Interviewer: The target is a bacterial PqqD family protein, with this sequence: MRRFNQGYFQKAGYSTQKRKGMTDPVYKQNKEVIFRQEQEEAILFNPDNSDIVFINSTGCFIWDLCNGKNSQKDIIDTMLNEFDTTKDKAEEDLSKFLSDLESRKFVEKVQ

The starting nanobody, numbered sequentially along its chain, is: DVQLQASGGGSVQAGGSLRLSCVASQNLSLFFALGWYRQVPGSQRERVALILDDYTKYAGSVEGRFTISRDNAKNSIYLQMNNLKPEDSAVYYCRAQNRNNYWGQGTQVTVSS

Structure prediction before any mutation:
């Protein structure tokens, strides 16, 4: 059982605000985003807006699941199998993480 | 503590060339992304060129005329500017990014017609 790191950015707490939405959207990585693995963390760079985020190993795990096929529910189920966390905590943290990535154009919703 | 020292600016006639240099006080491998920006008075800084490993990206207005490069052994970032135009006149700033953003002090480029 992997240790669950709260937050998925290296500056944790940034996305602690609000769970929202009652939909279960599917997200897909923006194919223009550059991903670089740096040991236990990674960097996402959006060349269109010069935005850079640093994500930890848990964030990398979630990033890999943003393939246009997994709903948030599917990702949460996978997280509960792989990490020592609760459903409520996983839901809250995941929702904030994906919303932040979408607003910064690292991922996009698939209809 | 990271310091960036930009140099190579100056005055040149339209059609001329300049090469800007930016020396970092630390190994360039400490940074994820390196770039050059420019600013005219009264405007926001705009990105001119970006380099990340082998990936480069240029502003449309300078593509084909400007080339960003790096020399890790010299901790240096360069901007080769060819076929300069009066609208390229600005203060040019180098930028290095990791978790923090570091900026050079700027170097003035003036292109006369």
């Amino acid at each position: 059982m992997r240790r669950f790191n709260q937050g998925y950015f290296q500056k944790a707490g940034y996305s602690t605000q609000k769970r929202k939405g009652m939909t279960d959207p599917v997200y897909k990585q923006n194919k223009e985003v550059i991903f670089r693995q740096e040991q236990e963390e990674a960097i996402l760079f959006n060349p269109d807006n010069s935005d850079i985020v640093f994500i930890n190993s848990t964030g990398c795990f979630i990033w890999d699941l943003c393939n246009g096929k997994n709903s948030q529910k599917d990702i949460i189920d996978t997280m509960l199998n792989e990490f020592d966390t609760t459903k409520d905590k996983a839901e809250e943290d995941l929702s904030k993480f994906l919303s932040d990535l979408e607003s910064r154009k690292f991922v996009e919703k698939v209809q | 503590d990271v310091q960036l020292q930009a140099s190579g600016g100056g005055s040149v006639q339209a059609g001329g060339s300049l090469r800007l240099s930016c020396v970092a006080s630390q190994n360039l491998s400490l940074f994820f992304a390196l770039g050059w920006y420019r600013q005219v008075p009264g405007s926001q800084r705009e990105r001119v060129a970006l380099i990340l490993d082998d990936y480069t990206k240029y502003a449309g207005s300078v593509e084909g005329r400007f080339t960003i490069s790096r020399d890790n052994a010299k901790n240096s970032i360069y901007l080769q500017m060819n076929n300069l135009k009066p609208e390229d006149s600005a203060v040019y700033y180098c930028r290095a990014q990791n978790r923090n953003n570091y900026w050079g002090q700027g170097t003035q480029v003036t292109v006369s017609s």

Designer: All structures and effects on binding here are a model's predictions, not measurements.

Interviewer: The first trial combines Leu52Val and Tyr55Val in the binder's CDR2 with Asn98Asp in CDR3. What do the original residues touch?

Designer: Leu52 rests on the target's Ile34 and Phe45, Tyr55 on its Ile34 and Pro47, and Asn98 grazes its Phe54. The variant is expected to be a weaker binder, with no reliable docking. Shorter valines may leave the hydrophobic patch uncovered, though no single mutation can be blamed.

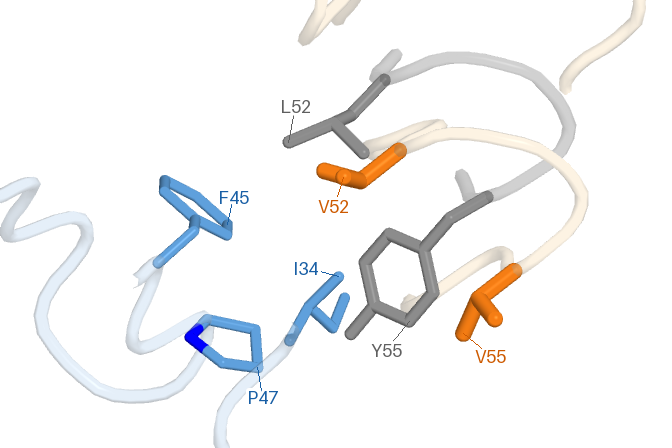
Leu52Val and Tyr55Val near the target's Ile34, Phe45 and Pro47, with old side chains gray, new ones orange and target residues blue. The close-ups each come from a single predicted structure, whose polar contacts are dashed; only those that persist from model to model count as bonds in the text.

Interviewer: What about Tyr55Leu alone, replacing the ring against the target's Ile34 and Pro47?

Designer: That is predicted to diminish binding sharply, and the model cannot place the binder with confidence. Leucine is hydrophobic too, so the flat ring may matter, as aromatics often stack well on proline.

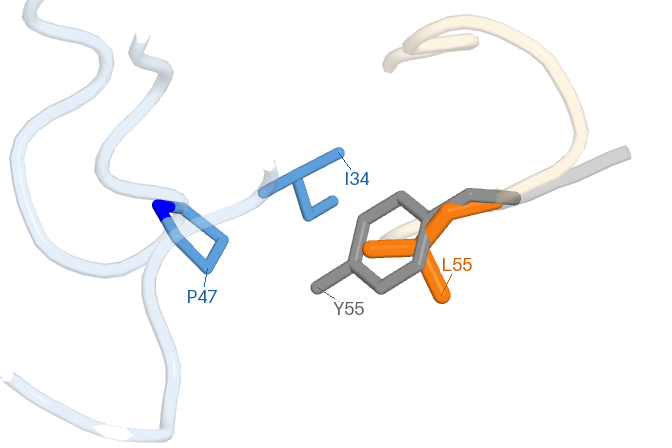
Tyr55Leu, overlaid on the parent's pose, with the target's Ile34 and Pro47.

Interviewer: Next is Gln97Leu, in CDR3.

Designer: Gln97 lies against the target's Ile52. By the model, the variant is far less likely to bind, and its placement is uncertain. Leucine might seem to suit an isoleucine neighbor, but it cannot form the hydrogen bonds that glutamine's amide may be providing.

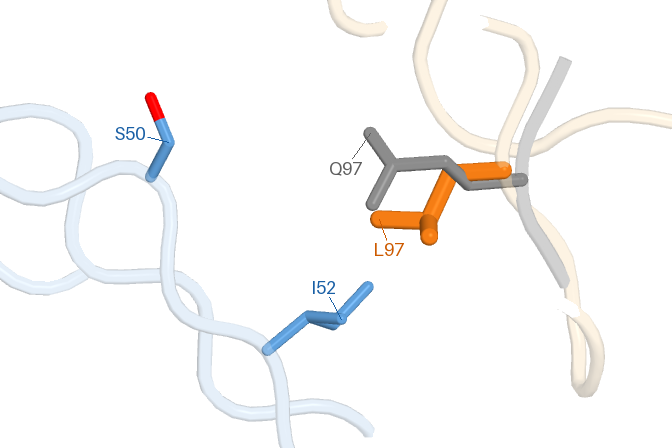
Gln97Leu beside the target's Ser50 and Ile52.

Interviewer: How does Phe31Leu in CDR1 fare?

Designer: Phe31 only brushes the target's Arg36. The variant is expected to be a stronger binder and becomes the parent. Leu31 makes no consistent contact with the target, so contacts don't explain the gain. Perhaps less bulk lets the loop settle.

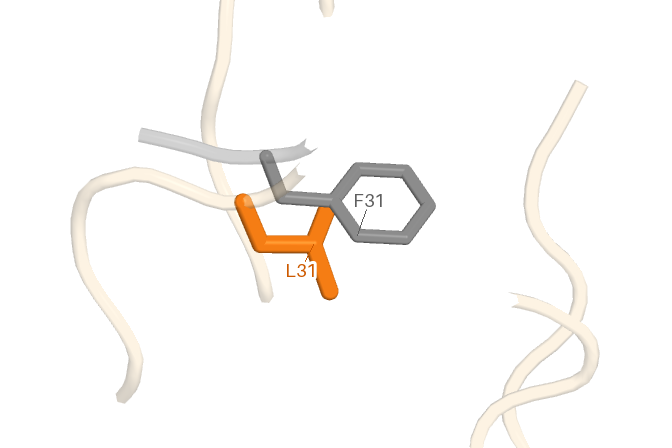
Phe31Leu, with no target residue close enough to be drawn.

Interviewer: And Lys57Leu, in CDR2?

Designer: In the new parent, Lys57 leans on the target's Pro47 and forms a salt bridge with its Asp48. The mutation is predicted to diminish binding greatly, leaving no dependable pose. Lysine offers a greasy stem and a charged tip, and losing the charge beside an aspartate probably hurts.

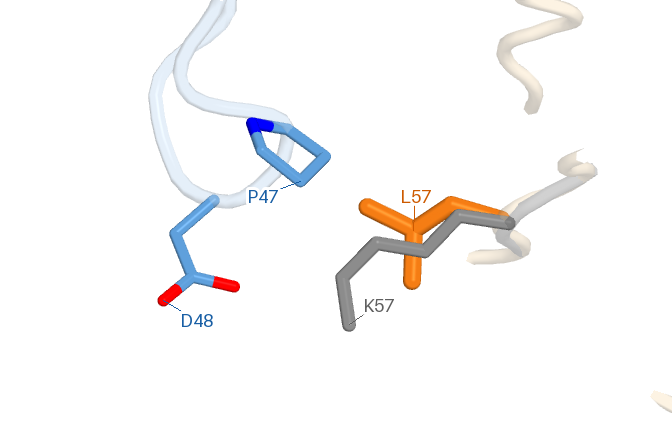
Lys57Leu, overlaid on the parent's pose, with the target's Pro47 and Asp48.

Interviewer: What happens with Gln97Thr?

Designer: In this parent, Gln97 hydrogen-bonds to the backbone of the target's Ser50. With threonine, a much weaker binder is expected, and no clear docking emerges. Threonine is polar but short. Together with the leucine result, this suggests the position needs both reach and a polar tip.

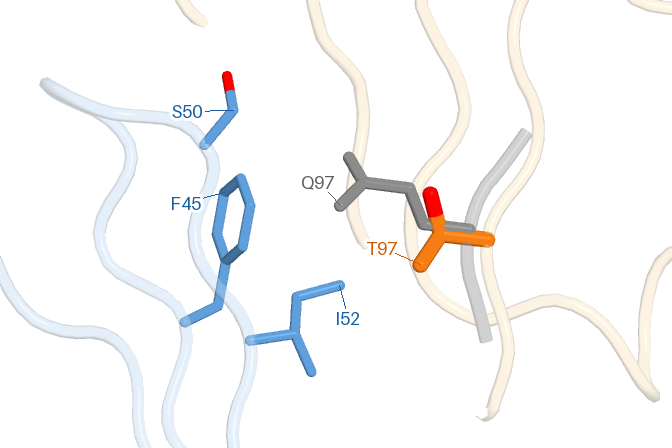
Gln97Thr with the target's Phe45, Ser50 and Ile52.

Interviewer: The next trial brings together Asp53Val, Tyr55Lys and Arg95Asn.

Designer: Asp53, in CDR2, forms a salt bridge with the target's Arg36, and Tyr55 covers its Ile34 and Pro47. Arg95, in CDR3, just reaches the target's Ser50. The model finds this variant far less likely to bind and gives no trustworthy pose. A charge pair and an aromatic ring go at once, and either loss could matter.

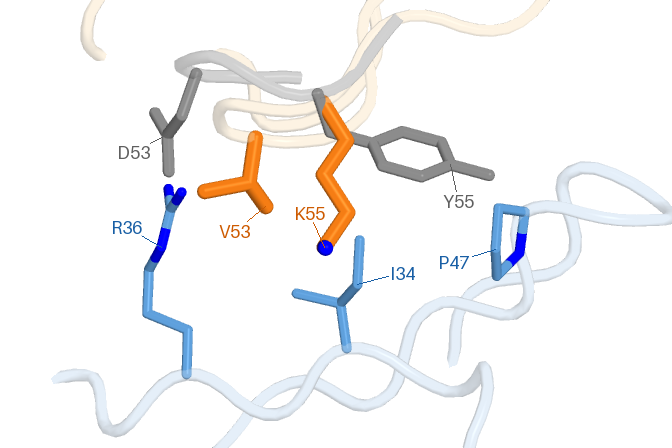
Tyr55Lys and Asp53Val, overlaid on the parent's pose, with the target's Ile34, Arg36 and Pro47.

Interviewer: What if Tyr55Trp puts a different ring against the target's Ile34 and Pro47?

Designer: On this parent, it is predicted to diminish binding severely, with no convincing placement. Being aromatic is apparently not enough, and the larger ring may fit poorly in this setting.

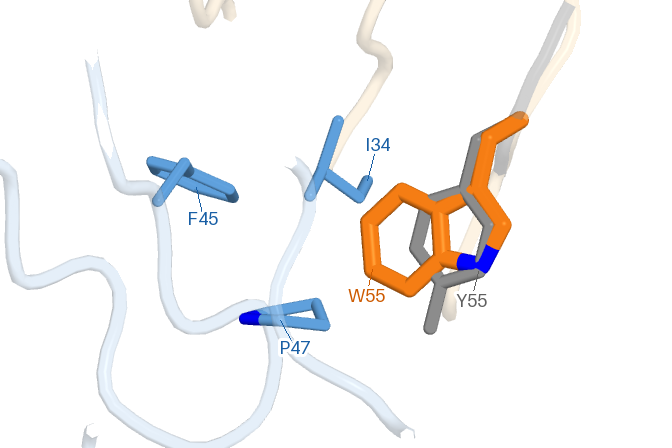
Tyr55Trp, overlaid on the parent's pose, with the target's Ile34, Phe45 and Pro47.

Interviewer: Now Phe32Val, in CDR1.

Designer: Phe32 spreads across the target's Arg36, Ile43, Phe45 and Ile52. The variant is more likely to bind, by the model, and takes over as the parent. Val32 keeps only the contacts with the target's Ile43 and Ile52. A compact side chain may let the binder sit more comfortably on these strands, even while touching less.

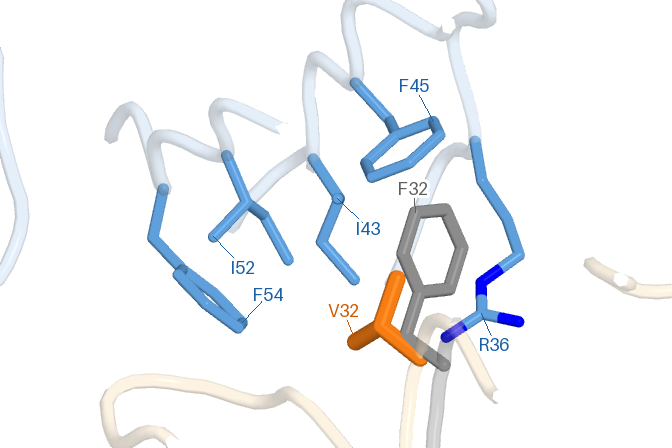
Phe32Val with the target's Arg36, Ile43, Phe45, Ile52 and Phe54.

Interviewer: What about Val32His, Asn98Leu and Arg99Ala together?

Designer: Val32 sits on those target isoleucines, and Asn98 skims the target's Ile52 and Phe54. Arg99, in CDR3, lies against the target's Gln10 and Phe54 and pairs with its Glu41. The result is expected to be a much weaker binder.

His32 finds no lasting contact, while Leu98 and Ala99 both touch the target's Phe54. The binder's Leu31 gains the target's Arg36, Gln37 and Glu38, and its Leu50 leaves the target's Pro47. The new packing probably cannot repay the lost salt bridge and isoleucine contacts, though the mutations' effects can't be separated.

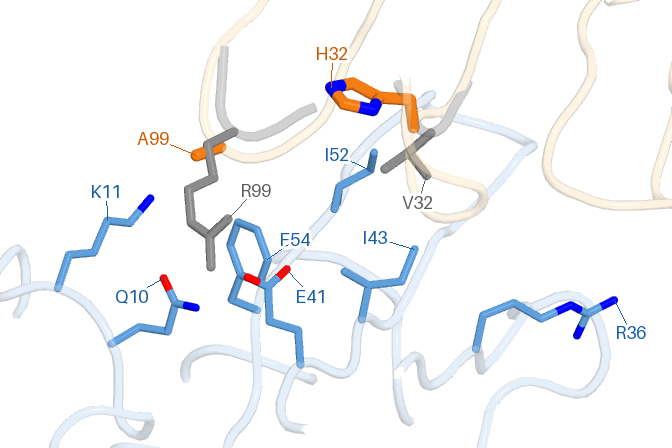
Arg99Ala and Val32His with target residues including Glu41, Ile43, Ile52 and Phe54.

Interviewer: Then come Leu31Phe, Val32Phe and Asn101Ser.

Designer: Leu31 grazes the target's Arg36, Val32 meets its Ile43 and Ile52, and Asn101, in CDR3, has no regular partner. The combination is predicted to diminish binding markedly, and the docking becomes unreliable. Restoring both phenylalanines undoes the earlier gains, which fits a preference for less bulk, but Asn101Ser may contribute.

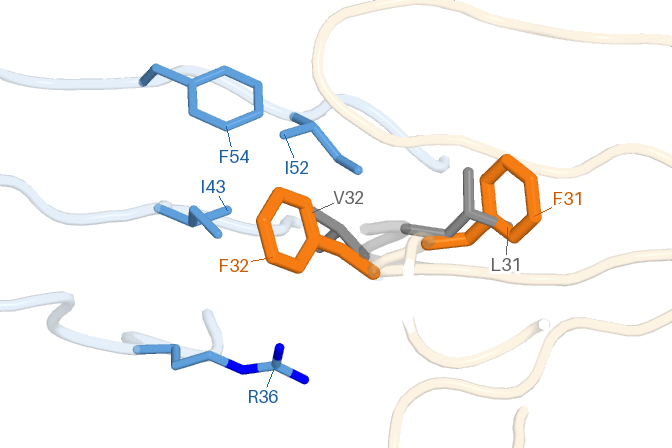
Val32Phe and Leu31Phe with the target's Arg36, Ile43, Ile52 and Phe54.

Interviewer: What does Leu30Arg do in CDR1?

Designer: Leu30 has no steady hold on the target. The variant is about as likely to bind as the parent, by the model, so the parent stays. Arg30 finds no partner either, which probably explains the indifference.

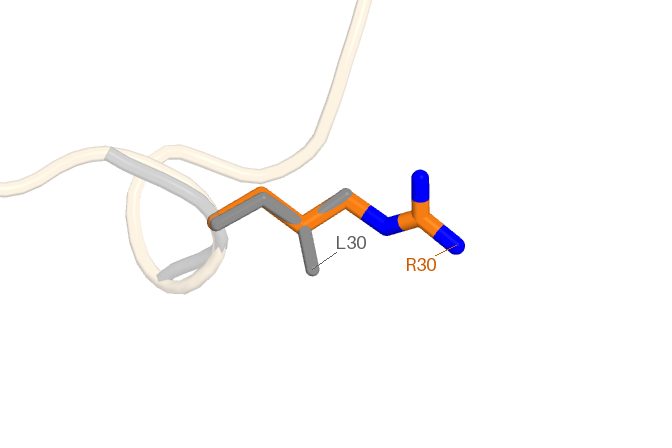
Leu30Arg, with no target residue close enough to be drawn.

Interviewer: And Tyr55Trp on the parent that carries Val32?

Designer: Tyr55 still rests on the target's Ile34 and Pro47, and the variant is expected to be a far weaker binder. This time the tryptophan is modelled against those same residues, so the contacts alone don't account for the drop.

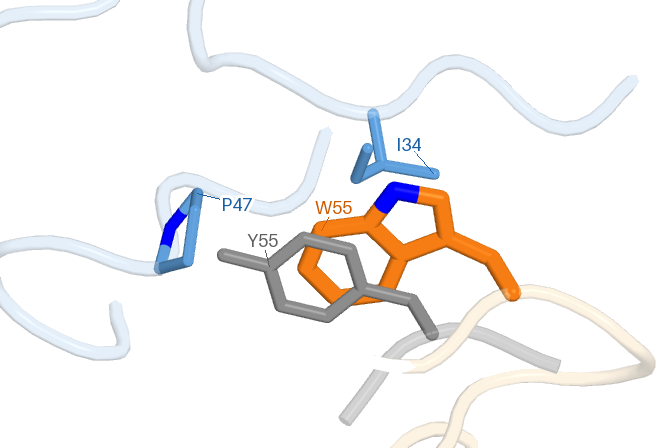
Tyr55Trp with the target's Ile34 and Pro47.

Interviewer: Next, Asp53Trp, Gln97His and Arg99Val.

Designer: Asp53 pairs with the target's Arg36, and Gln97 bonds to its Ser50 backbone. Arg99 pairs with the target's Glu41 and touches its Gln10 and Phe54. By the model, this variant is much less likely to bind, and it has no settled pose. Removing salt bridges from both CDR2 and CDR3 is a plausible cause, though the histidine may also hurt.

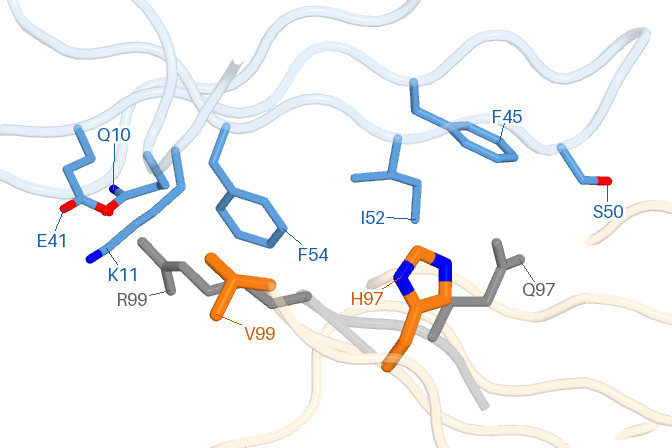
Arg99Val and Gln97His with target residues including Glu41, Ser50, Ile52 and Phe54.

Interviewer: Arg95 has only a glancing contact with the target's Ser50. What about Arg95Asp?

Designer: It is predicted to diminish binding heavily, and the model loses confidence in the pose. So light a contact doesn't explain that. Reversing the charge might disturb the base of CDR3 or repel the target's acidic residues.

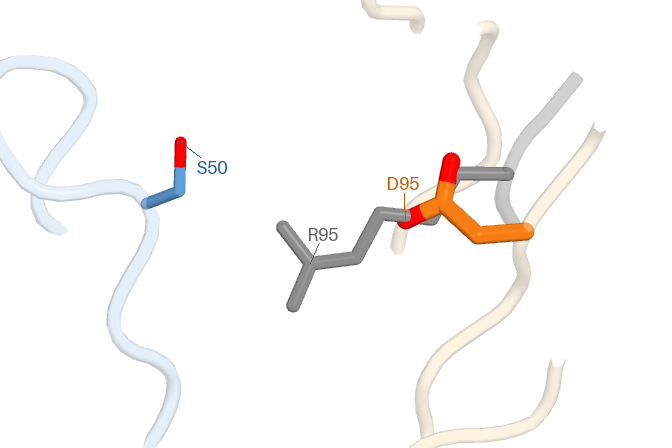
Arg95Asp with the target's Ser50.

Interviewer: And Leu50Phe, in CDR2?

Designer: Leu50 nestles against the target's Phe45 and Pro47. With phenylalanine, the design is expected to be a much weaker binder. The ring touches the same residues, so the cause isn't evident from the contacts, but it may be too bulky for the space.

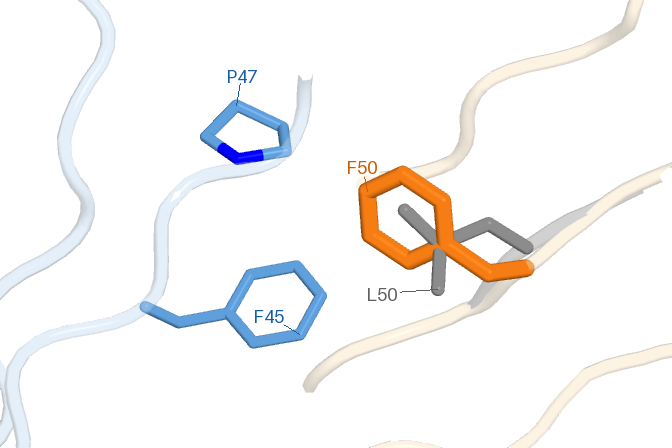
Leu50Phe with the target's Phe45 and Pro47.

Interviewer: The next trial combines Leu30Arg, Ala33Val and Asn98Tyr.

Designer: Leu30 has no stable contact, Ala33 in CDR1 touches the target's Phe45, and Asn98 lightly meets its Ile52 and Phe54. Together the mutations are predicted to boost binding, and this becomes the parent.

Arg30 hydrogen-bonds to the backbone of the target's Gln37, and Val33 reaches both its Phe45 and Ile52. Tyr98 lies on the target's Phe54 and hydrogen-bonds to its Glu41, a good match for a ring with a hydroxyl. The binder's Ser29 now bonds to the target's Glu38, and Leu31 settles against the target's Arg36 and Glu38. Meanwhile Val32 leaves the target's isoleucines, and Leu50 leaves its Pro47.

CDR1 appears to reseat. Leu30Arg alone made little difference, so the gain probably needs at least one of the others.

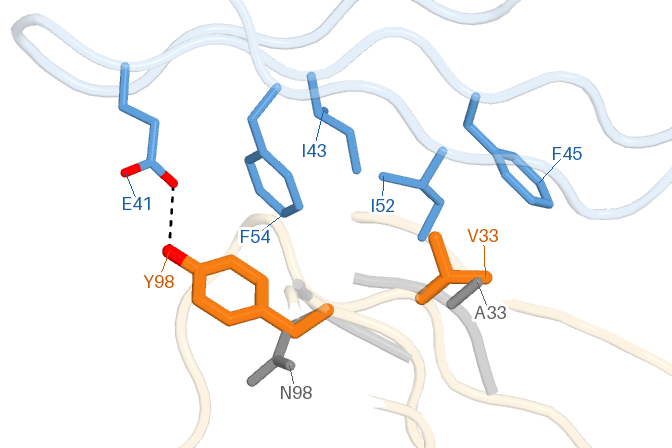
Asn98Tyr and Ala33Val with the target's Glu41, Ile43, Phe45, Ile52 and Phe54.

Interviewer: How does Tyr55Trp fare on this parent?

Designer: Here Tyr55 touches just the target's Ile34. The mutation is predicted to leave binding about the same, and the parent is kept. Trp55 spans the target's Ile34, Phe45 and Pro47, while the binder's Lys57 loses its contact with that proline. The changes may offset each other, and tolerance for tryptophan seems to depend on the rest of the binder.

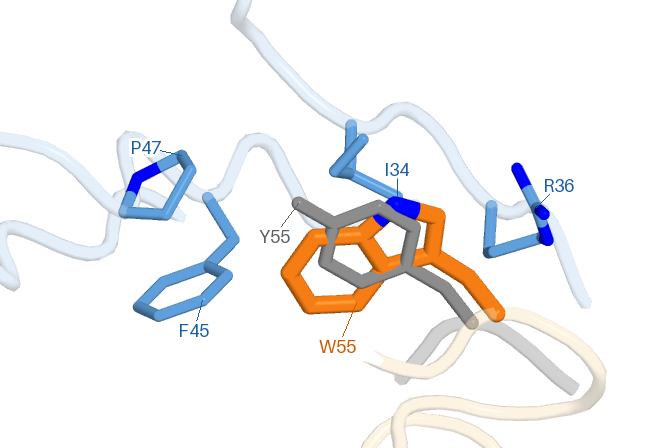
Tyr55Trp with the target's Ile34, Arg36, Phe45 and Pro47.

Interviewer: What about Val33Thr, Asp53Ala and Lys57Arg?

Designer: Val33 sits on the target's Phe45 and Ile52, Asp53 lies against its Arg36 in a salt bridge, and Lys57 rests on its Pro47. The variant is far less likely to bind, by the model.

Thr33 keeps the target's Phe45 but loses its Ile52, and Ala53 touches its Arg36 without the charge pairing. Arg57 keeps the target's Pro47 and adds a salt bridge to its Asp48. The binder's Ser29 and Arg30 lose their hydrogen bonds to the target. Those losses probably outweigh the new bridge, though no mutation is isolated.

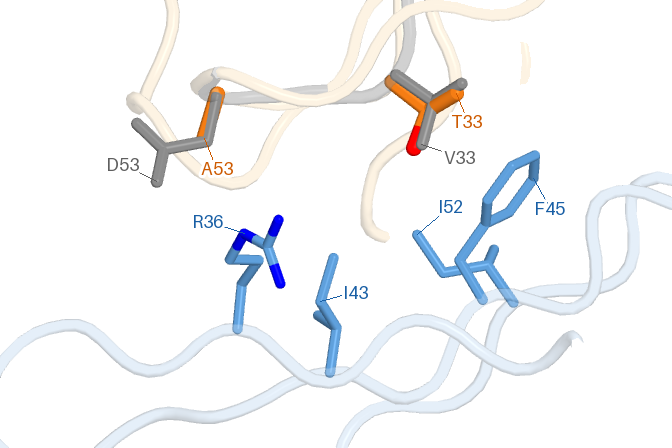
Val33Thr and Asp53Ala with the target's Arg36, Ile43, Phe45 and Ile52.

Interviewer: Which design comes out best overall?

Designer: The one carrying Leu30Arg, Phe31Leu, Phe32Val, Ala33Val and Asn98Tyr. It is expected to be a far stronger binder than the starting design, and its interface is modelled with confidence.

Its sequence is: DVQLQASGGGSVQAGGSLRLSCVASQNLSRLVVLGWYRQVPGSQRERVALILDDYTKYAGSVEGRFTISRDNAKNSIYLQMNNLKPEDSAVYYCRAQYRNNYWGQGTQVTVSS

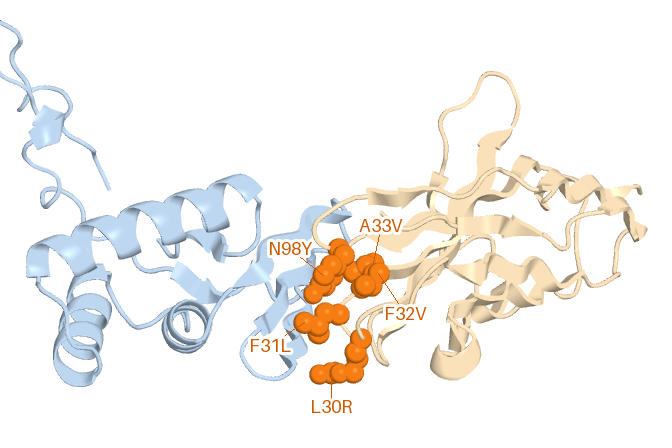
The whole final complex, with the target pale blue, the binder pale orange and side chains that differ from the start as orange spheres.

Interviewer: So what does this target want from a binder?

Designer: The predictions favor modest hydrophobic side chains over the target's Ile34, Ile43, Phe45 and Ile52, supplied by the binder's Leu31, Val33, Leu50 and Leu52, with a compact valine at 32. They also favor tyrosine at the binder's position 55, by the target's Ile34, and a long, positive residue at 57, by its Pro47 and Asp48.

Around that core, they favor matched polar partners. The binder's Asp53 and Asp54 pair with the target's Arg36, while Tyr98 and Arg99 engage the target's Glu41 and cover its Phe54. Gln97 and the framework's Arg47 bond to the target's loop around Pro47 and Ser50, and Ser29 and Arg30 reach the target's Glu38 and Gln37.

The predictions argue against phenylalanine at the binder's positions 31, 32 and 50, leucine at 55 or 57, leucine or threonine at 97, and aspartate at 95. Tryptophan at 55 is neutral at best. Every variant lacking Asp53 or Arg99 is predicted to be a much weaker binder, always alongside other mutations, so keeping those salt bridges is the safer choice.